# Side chains at a nanobody interface

Our target is a protein adenylyltransferase from Methanospirillum.

Here is its sequence: MNRVDTCDEIRDIINLHRKNLQKKYHITRIGIFGSAARNDLKDTSDIDILVEFDQSVGFFLMSHLQNEMRLLLGRDVDLTTPGALHPLLRSSIMEDIVYV

And here is the starting nanobody, numbered sequentially rather than by an antibody scheme: QVQLVESGGALVQPGGSLRLSCAASGFTVSTYGMRWYRQAPGKEREWVAYIFSRKDQTSYEDSVKGRFTISRDDARNTVYLQMNSLKPEDTAVYYCAKPDNDRWYPPEFSWGQGTQVTVSS

Here is the predicted structure of the unmutated complex.
């Protein structure tokens, strides 16, 4: 299992699979934030990813997307959407987010 | 000045093998996530294989997994694509690619001129 260790590696792997992910999951934008965006991943670190969709998606599709990204990136993925962001964290996340 | 030169493309029969080479100059291949792309007639260019910078990890497009292997030789500053069990649908121009910048999206690449692989009986 290949494991990503840097923001550039996360970007590279996501973009190599971008066309398939966007078609399968209706994605319009993908952003990386947290320790991944700061290049501060430790061995056990999860990858924080924000996704935007062009339509409403259900829990099942979100769970499948999270698992597919985990398999592609070799790390657990914490998937969220703009509307699901904790209000106290929203502005700091949106300022530091790296869109890929 | 960045330059990528692909070679090794040929006409082969189904089930055959080829090794493509990408000789690089103007940069060090091991410091970049290097990739191979291919473009079949009438289709969009698609990625095939990827090798991580500074480590031996690789990733492949689903249709080539188990058949193709990307590698690099740091001493020769060259990236390879070993292609086994070739199929007619592998027919394409194959391109080596280096990321050009730190732009988040969309990515930009330096490309070689490509090398033609044709798989046909």
């Amino acid at each position: 299992m290949n494991r990503v260790d840097t923001c550039d590696e996360i970007r590279d792997i996501i973009n190599l699979h971008r066309k398939n992910l966007q078609k399968k999951y209706h994605i319009t934008r993908i952003g990386i934030f947290g320790s991944a965006a700061r290049n501060d991943l430790k061995d056990t670190s999860d990858i924080d990813i924000l996704v935007e969709f062009d339509q409403s998606v259900g829990f099942f599709l979100m769970s499948h997307l999270q698992n597919e990204m985990r398999l592609l990136l070799g790390r657990d993925v914490d998937l969220t959407t703009p509307g699901a962001l904790h209000p106290l964290l929203r502005s700091s996340i949106m300022e530091d987010i790296v869109y890929v | 000045q960045v330059q990528l030169v692909e070679s090794g493309g040929a006409l082969v029969q189904p089930g055959g093998s080829l090794r493509l080479s990408c000789a690089a100059s103007g940069f060090t291949v091991s410091t970049y996530g290097m990739r191979w792309y291919r473009q079949a007639p009438g289709k969009e260019r698609e990625w095939v294989a990827y090798i991580f910078s500074r480590k031996d990890q690789t990733s492949y497009e689903d249709s080539v997994k188990g058949r193709f292997t990307i590698s690099r030789d740091d001493a020769r500053n060259t990236v390879y694509l070993q292609m086994n069990s070739l199929k007619p649908e592998d027919t394409a121009v194959y391109y080596c690619a280096k990321p050009d910048n730190d732009r988040w999206y969309p990515p930009e690449f330096s490309w070689g001129q490509g090398t033609q692989v044709t798989v046909s009986s």

All structures and binding effects here are computed, not measured, so they may be mistaken.

## 1. Q57R

Let's begin in the binder's CDR2, where Q57 rests against target N2 and hydrogen-bonds to the backbone of target R3. Q57R makes this side chain longer and positively charged.

The predicted effect on binding is negative. The mutant has no reliable placement on the target, so we have no new contacts to explain the loss. The starting design remains the running best.

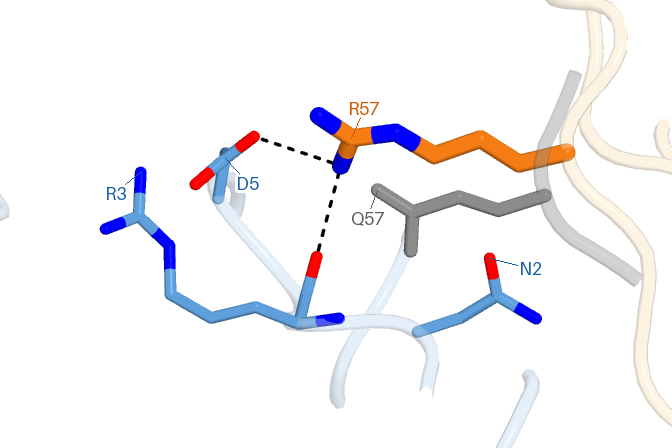
Q57R, with the old side chain in gray, the new one in orange, and target N2, R3 and D5 in blue. Throughout, dashed lines are the polar contacts of just the one model drawn; the text counts only contacts that most of the models share.

## 2. S59T

Two residues along, binder S59 just grazes target N2, I13 and H17. S59T keeps the hydroxyl and adds a methyl group.

In the prediction, this mutant engages the target far more strongly than the running best does. Its contacts are still light, now with target N2, I13 and L16. Perhaps the methyl suits the hydrophobic helix face, or the branched side chain steadies the binder's backbone, but such faint contacts hardly explain so large a gain. We carry S59T forward.

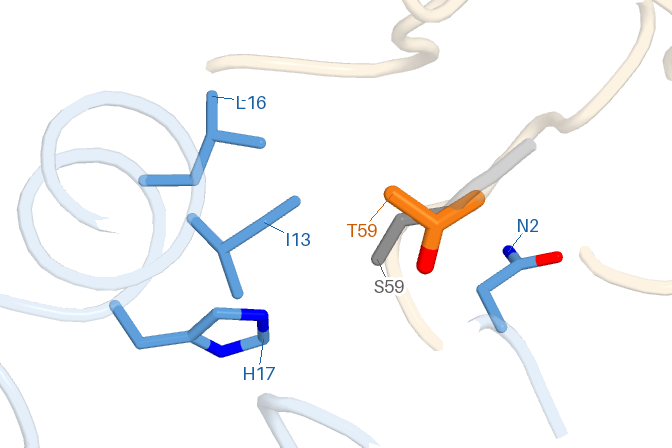
S59T beside target N2, I13, L16 and H17.

## 3. Y50S

Now take Y50, also in CDR2. It lies against target D12, I13 and L16 and forms a hydrogen bond with D12. Y50S retains a hydroxyl but removes the ring.

We expect this mutant to lose a great deal of affinity. No convincing complex emerges. Serine is presumably too short to cover the helix or bring its hydroxyl to target D12, and we keep the tyrosine.

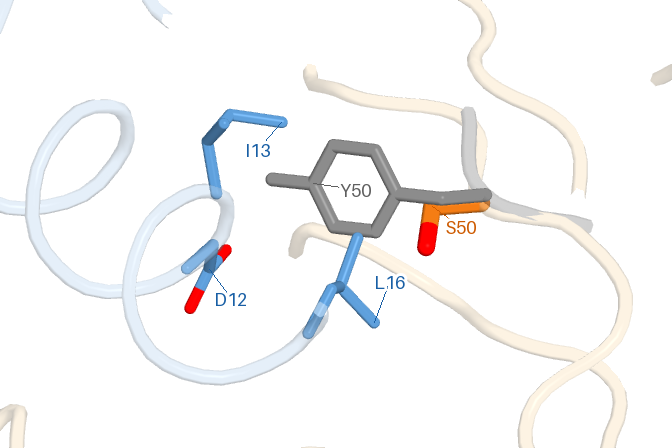
Y50S laid onto the earlier design's pose, with target D12, I13 and L16.

## 4. Q57R

Here is Q57R again, now with T59 in the binder. The glutamine still contacts target N2 and bonds to the backbone of target R3.

Our reading of the prediction: probably a worse binder. This time we have a structure to inspect. Arginine keeps the backbone hydrogen bond, but it gives up the packing against target N2 and brings its positive charge close to target R3. The lost packing may matter, and the neighboring charges may add a cost in this particular pose. Q57 stays.

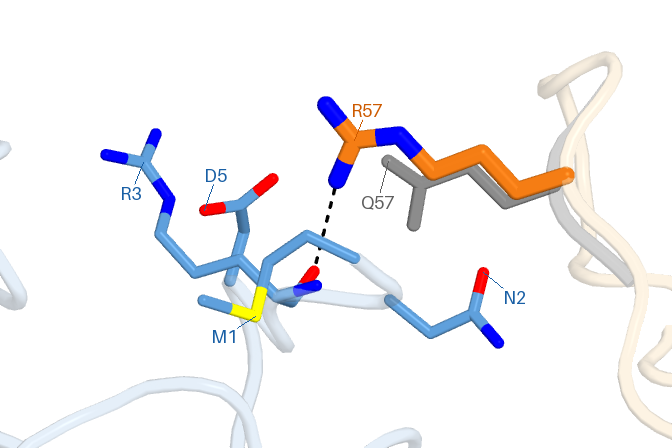
Q57R near target M1, N2, R3 and D5.

## 5. Y50R

Back to binder Y50, which covers target D12, I13 and L16. Y50R puts a positive charge where the tyrosine hydrogen-bonds to that aspartate.

What Y50R does to predicted binding is weaken it severely. The mutant finds no well-defined position on the target. You could imagine a salt bridge with target D12, but a flexible, charged side chain is probably a poor substitute for a ring over isoleucine and leucine. The running best is unchanged.

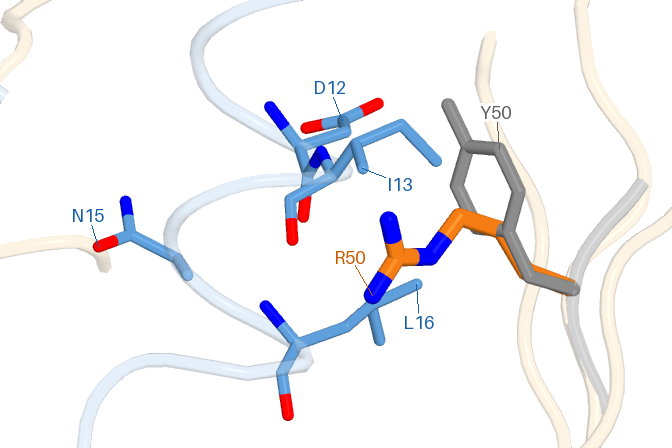
Y50R superimposed on the earlier design's pose, with target D12, I13, N15 and L16.

## 6. Y50M

What about a hydrophobic side chain here? Y50M offers methionine in place of the ring that meets target I13 and L16 and the hydroxyl that bonds to target D12.

This one goes down as highly unfavorable for predicted binding. Its bound arrangement is too uncertain to interpret. Hydrophobicity alone seems insufficient, which suggests that the site favors tyrosine's combination of a rigid, flat surface and a polar tip. We stay with Y50.

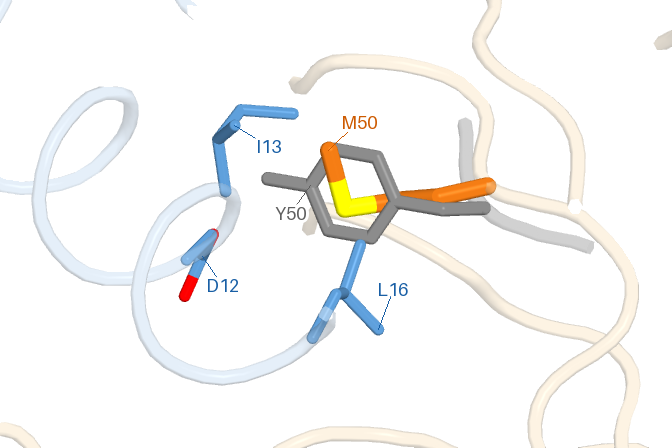
Y50M alongside target D12, I13 and L16.

## 7. F52W

Another CDR2 aromatic, F52, nestles among target N2, V4, E9 and I13, where the amino-terminal loop meets the helix. F52W enlarges the ring system.

The computed effect on binding is strongly negative. We get no trustworthy pose, so the reason is a guess: a space that accommodates phenylalanine may have no room for an indole. The running best keeps F52.

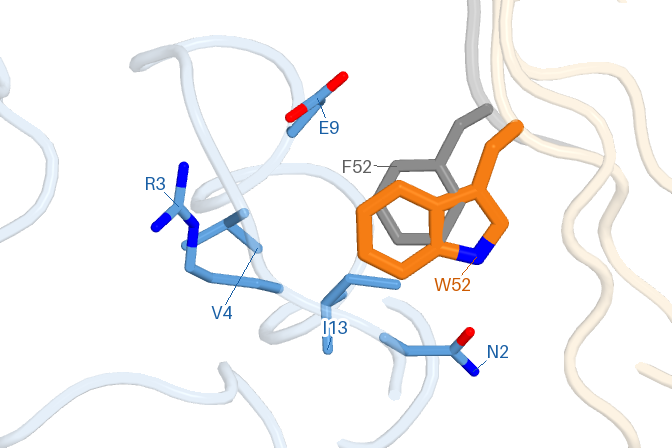
F52W among target N2, R3, V4, E9 and I13.

## 8. Q57R/W104K

This mutant changes two binder loops. Q57R replaces the glutamine that meets target N2 and the R3 backbone, while W104K, in CDR3, replaces a tryptophan that leans on target Y99.

As modelled, the pair engages the target less strongly than the running best does. Binder R57 again bonds to the backbone of target R3 while sitting near its like charge, and binder K104 only brushes target R11. Since Q57R alone is already predicted to weaken binding, we learn little about the lysine. Neither mutation is kept.

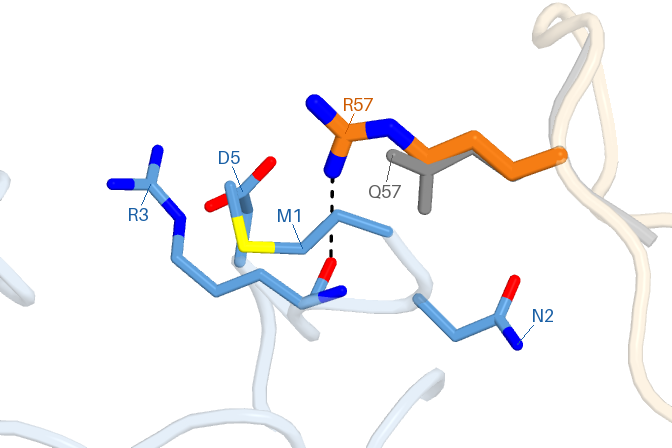
The Q57R mutation with target M1, N2, R3 and D5.

## 9. F52I/Q57S

Next, two CDR2 side chains shrink. F52I removes the ring that contacts target N2, V4, E9 and I13, and Q57S shortens the residue beside target N2 and R3.

The prediction is that this mutant will lose much of its affinity. It cannot be placed on the target with any certainty. Both mutations plausibly thin the packing around the target's amino terminus, though we cannot divide the blame between them. We leave both behind.

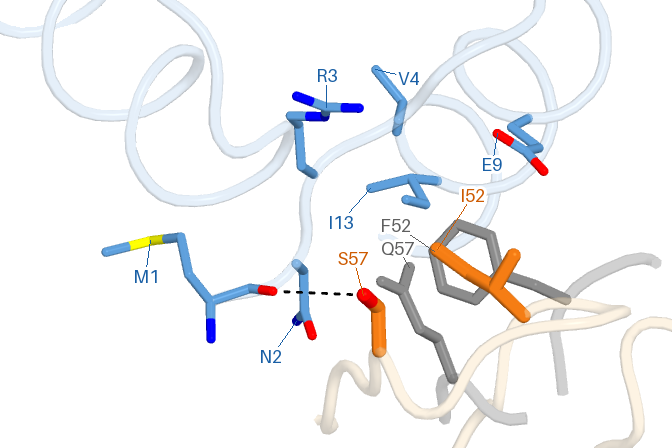
F52I/Q57S with target M1, N2, R3, V4, E9 and I13.

## 10. T58Q/W104R

In CDR2, T58 uses its backbone to hydrogen-bond to target N2. In CDR3, W104 rests on target Y99. T58Q/W104R lengthens the first side chain and gives the second a positive charge.

Our reading here: probably a better binder, according to the prediction. Binder Q58 preserves the backbone bond, and binder R104 makes only glancing contact with target R11, Y99 and V100. Those contacts don't account for the gain, and neither mutation appears alone, so the credit belongs to the pair. Both join S59T in the running best.

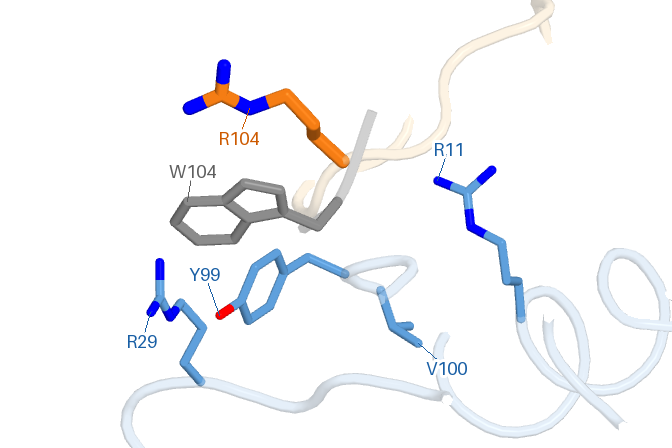
W104R near target R11, R29, Y99 and V100.

## 11. Q57R

In this new background, binder Q57 still lies against target N2, but lacks its hydrogen bond to target R3. Once more, the mutation is Q57R.

What it does to modelled binding is weaken it. Yet the arginine bonds to the backbone of target R3 and forms a salt bridge with target D5. So charge repulsion cannot be the general explanation at this position. What the interpretable arginine poses share is the loss of packing against target N2, which may matter more than an attractive new charge pair. We retain Q57.

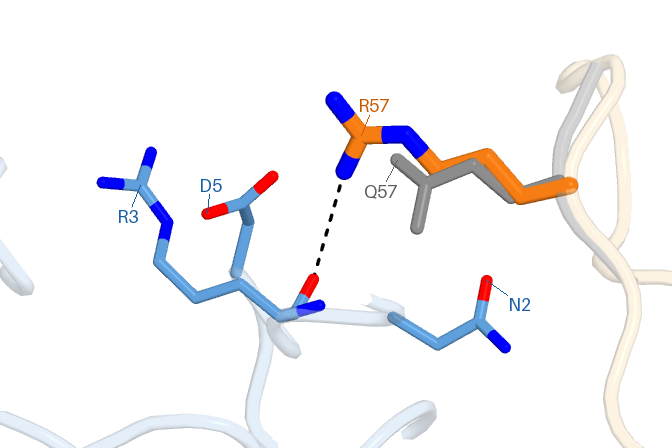
Q57R beside target N2, R3 and D5.

## 12. K55R/Q58H

Binder K55, in CDR2, forms salt bridges with target D5 and E9, and binder Q58 holds target N2 through its backbone. K55R/Q58H keeps the first residue's charge and gives the second an imidazole ring.

We put this pair down as unfavorable for predicted binding. The salt bridges and backbone bond all survive. Binder R55 even adds a hydrogen bond to the backbone of target R3, and binder Y105 gains contact with target V100. The contacts leave the loss unexplained, and either mutation could be responsible. Neither goes forward.

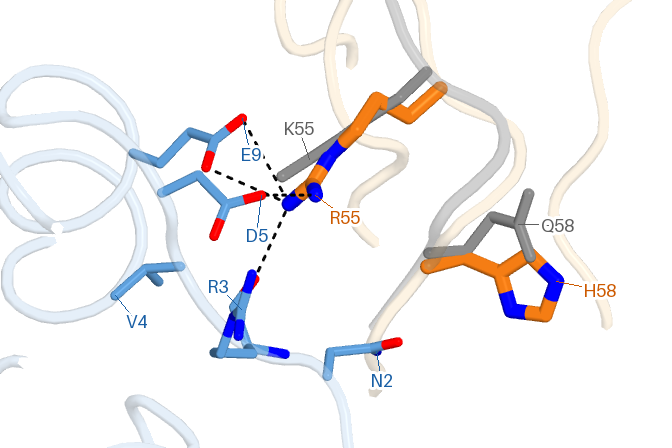
K55R/Q58H with target N2, R3, V4, D5 and E9.

## 13. R35K

Let's move to CDR1, where R35 forms a salt bridge with target D12. R35K exchanges one positive side chain for another.

The predicted effect on binding is about neutral. Lysine maintains the bridge and lies against target D12 and L16. Elsewhere, binder R103 picks up contacts with target C7 and V98 and a hydrogen bond to the backbone of target A37, without a clear net benefit. Apparently either positive residue can partner the aspartate. The running best keeps R35.

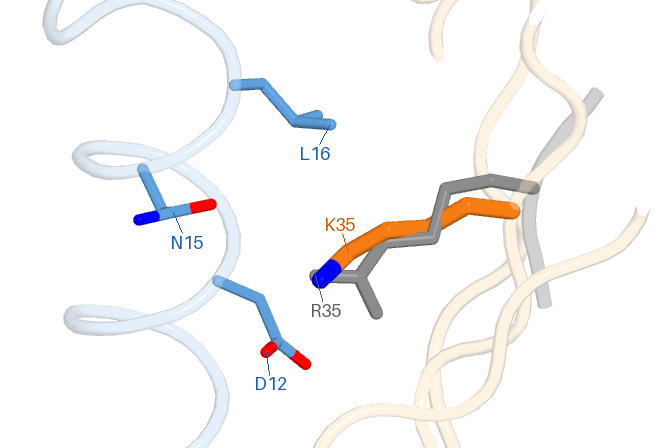
R35K facing target D12, N15 and L16.

## 14. P99H

In CDR3, binder P99 has no consistent contact with the target. P99H replaces it with an aromatic side chain that can donate or accept a hydrogen bond.

This mutant is predicted to engage the target more strongly than the running best does. The histidine settles against target R11 and hydrogen-bonds to target D12. Further along the loop, binder N101 meets target D8, while binder R103 contacts target V98 and bonds to the backbone of target A37. The gain may come from histidine's own contacts, from a loop freed of proline's constraint, or from both. We carry P99H forward.

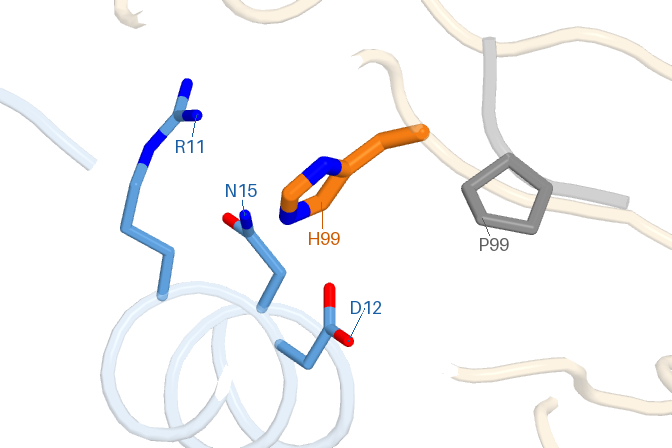
P99H next to target R11, D12 and N15.

## 15. G33E/F52I

Binder G33, in CDR1, sits just within reach of target D12, and binder F52 covers target N2, E9 and I13. G33E/F52I adds an acidic side chain at the first site and trades the ring for a branched chain at the second.

We expect this mutant to lose affinity heavily, and it yields no dependable complex. Glutamate could crowd or repel target D12, and isoleucine may not fill the space phenylalanine leaves. Neither mutation is tested alone, so both remain suspects. The running best stands.

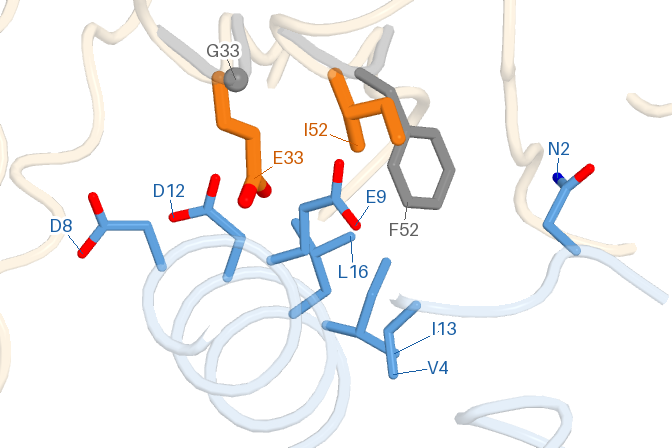
G33E/F52I laid onto the earlier design's pose, with target N2, V4, D8, E9, D12, I13 and L16.

## 16. F109Y

Toward the end of CDR3, F109 rests against target N15. F109Y adds a hydroxyl to the tip of its ring.

Our reading of this prediction: probably a neutral change. The tyrosine only skims target N15. Since that looser contact has no clear cost, this may be a more forgiving part of the interface, at least for a similar ring. We keep F109.

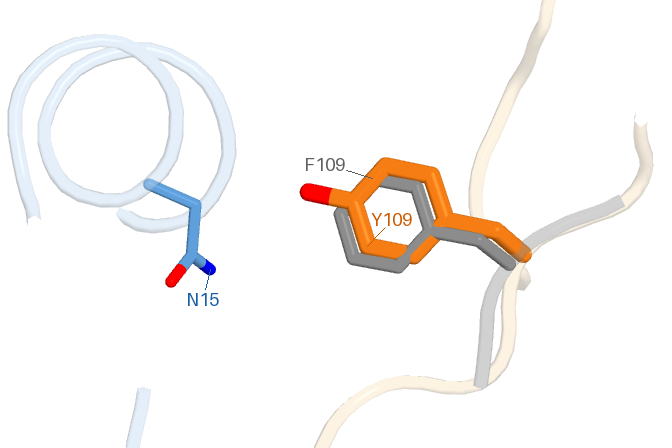
F109Y beside target N15.

## 17. G33V/H99P

G33V puts a branched, hydrophobic side chain on the binder glycine that grazes target D12. With it comes H99P, restoring proline where the binder's histidine contacts target R11 and bonds to D12.

What the pair does to computed binding is weaken it sharply. No credible pose remains. Losing the histidine probably costs something, but the same binder with P99 and G33 does have a defined pose. That points toward valine as an additional problem, perhaps because there is little room for a side chain so near the target helix. Both mutations are dropped.

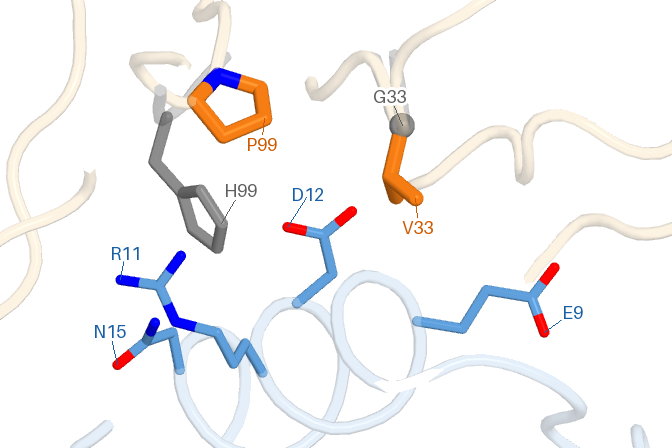
G33V/H99P superimposed on the earlier design's pose, with target E9, R11, D12 and N15.

## 18. Y50N

We return to binder Y50, still spread across target D12, I13 and L16 and hydrogen-bonded to D12. Y50N substitutes a small, polar amide.

We put this down as very unfavorable for predicted binding, with no clear bound arrangement to examine. Asparagine can form hydrogen bonds, but probably lacks both the reach and the broad surface of tyrosine. That fits serine, arginine and methionine too, since none supplies a ring and a hydroxyl together. Y50 stays.

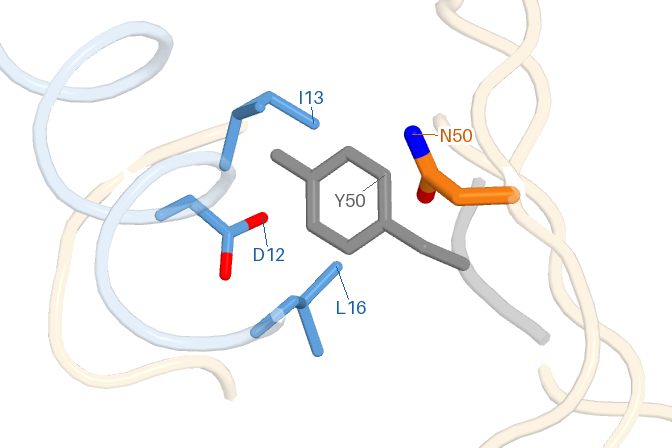
Y50N laid onto the earlier design's pose, with target D12, I13 and L16.

## The overall best and what this target wants

The top-ranked design is mutant 14, which carries T58Q/S59T/P99H/W104R relative to the start. It is predicted to bind far better than the starting nanobody, although confidence in its modelled interface is only moderate.

Here is its sequence: QVQLVESGGALVQPGGSLRLSCAASGFTVSTYGMRWYRQAPGKEREWVAYIFSRKDQQTYEDSVKGRFTISRDDARNTVYLQMNSLKPEDTAVYYCAKHDNDRRYPPEFSWGQGTQVTVSS

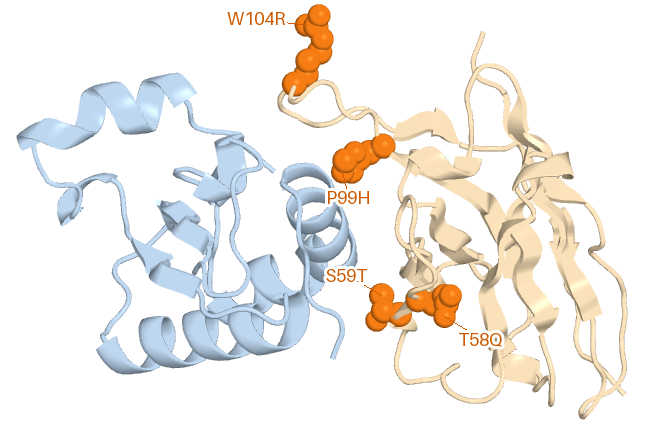
The whole final complex, with the target in pale blue, the binder in pale orange, and the side chains that differ from the start as orange spheres.

So what should you take away? The predictions favor a binder that covers the target helix at I13 and L16 while giving target D12 polar partners. That means tyrosine at binder position 50, arginine or lysine at 35, and histidine rather than proline at 99. Threonine is strongly preferred to serine at binder position 59, despite its light contacts.

At the target's amino-terminal end, the predictions favor keeping binder F52 against target N2, E9 and I13, and binder Q57 against target N2. Binder K55 supplies a positive charge for target D5 and E9. Binder Q58 and R104 are favored as a pair, with their separate contributions unknown.

Other contacts complete the modelled interface without being tested by mutation. In the binder's framework, W47 lies on target L16 and H17, and E44 pairs with target K19. In CDR3, R103, Y105 and P107 cover the target's carboxy-terminal residues, V98 to V100.

As for what to avoid in the binder, the predictions argue against replacing Y50, enlarging F52 to tryptophan, putting arginine at 57, or combining K55R with Q58H. They also caution against isoleucine at 52 and against replacing G33, though that evidence comes from double mutants. Above all, they favor aromatic rings that fit this helix closely, with charged and hydrogen-bonding partners arranged around them.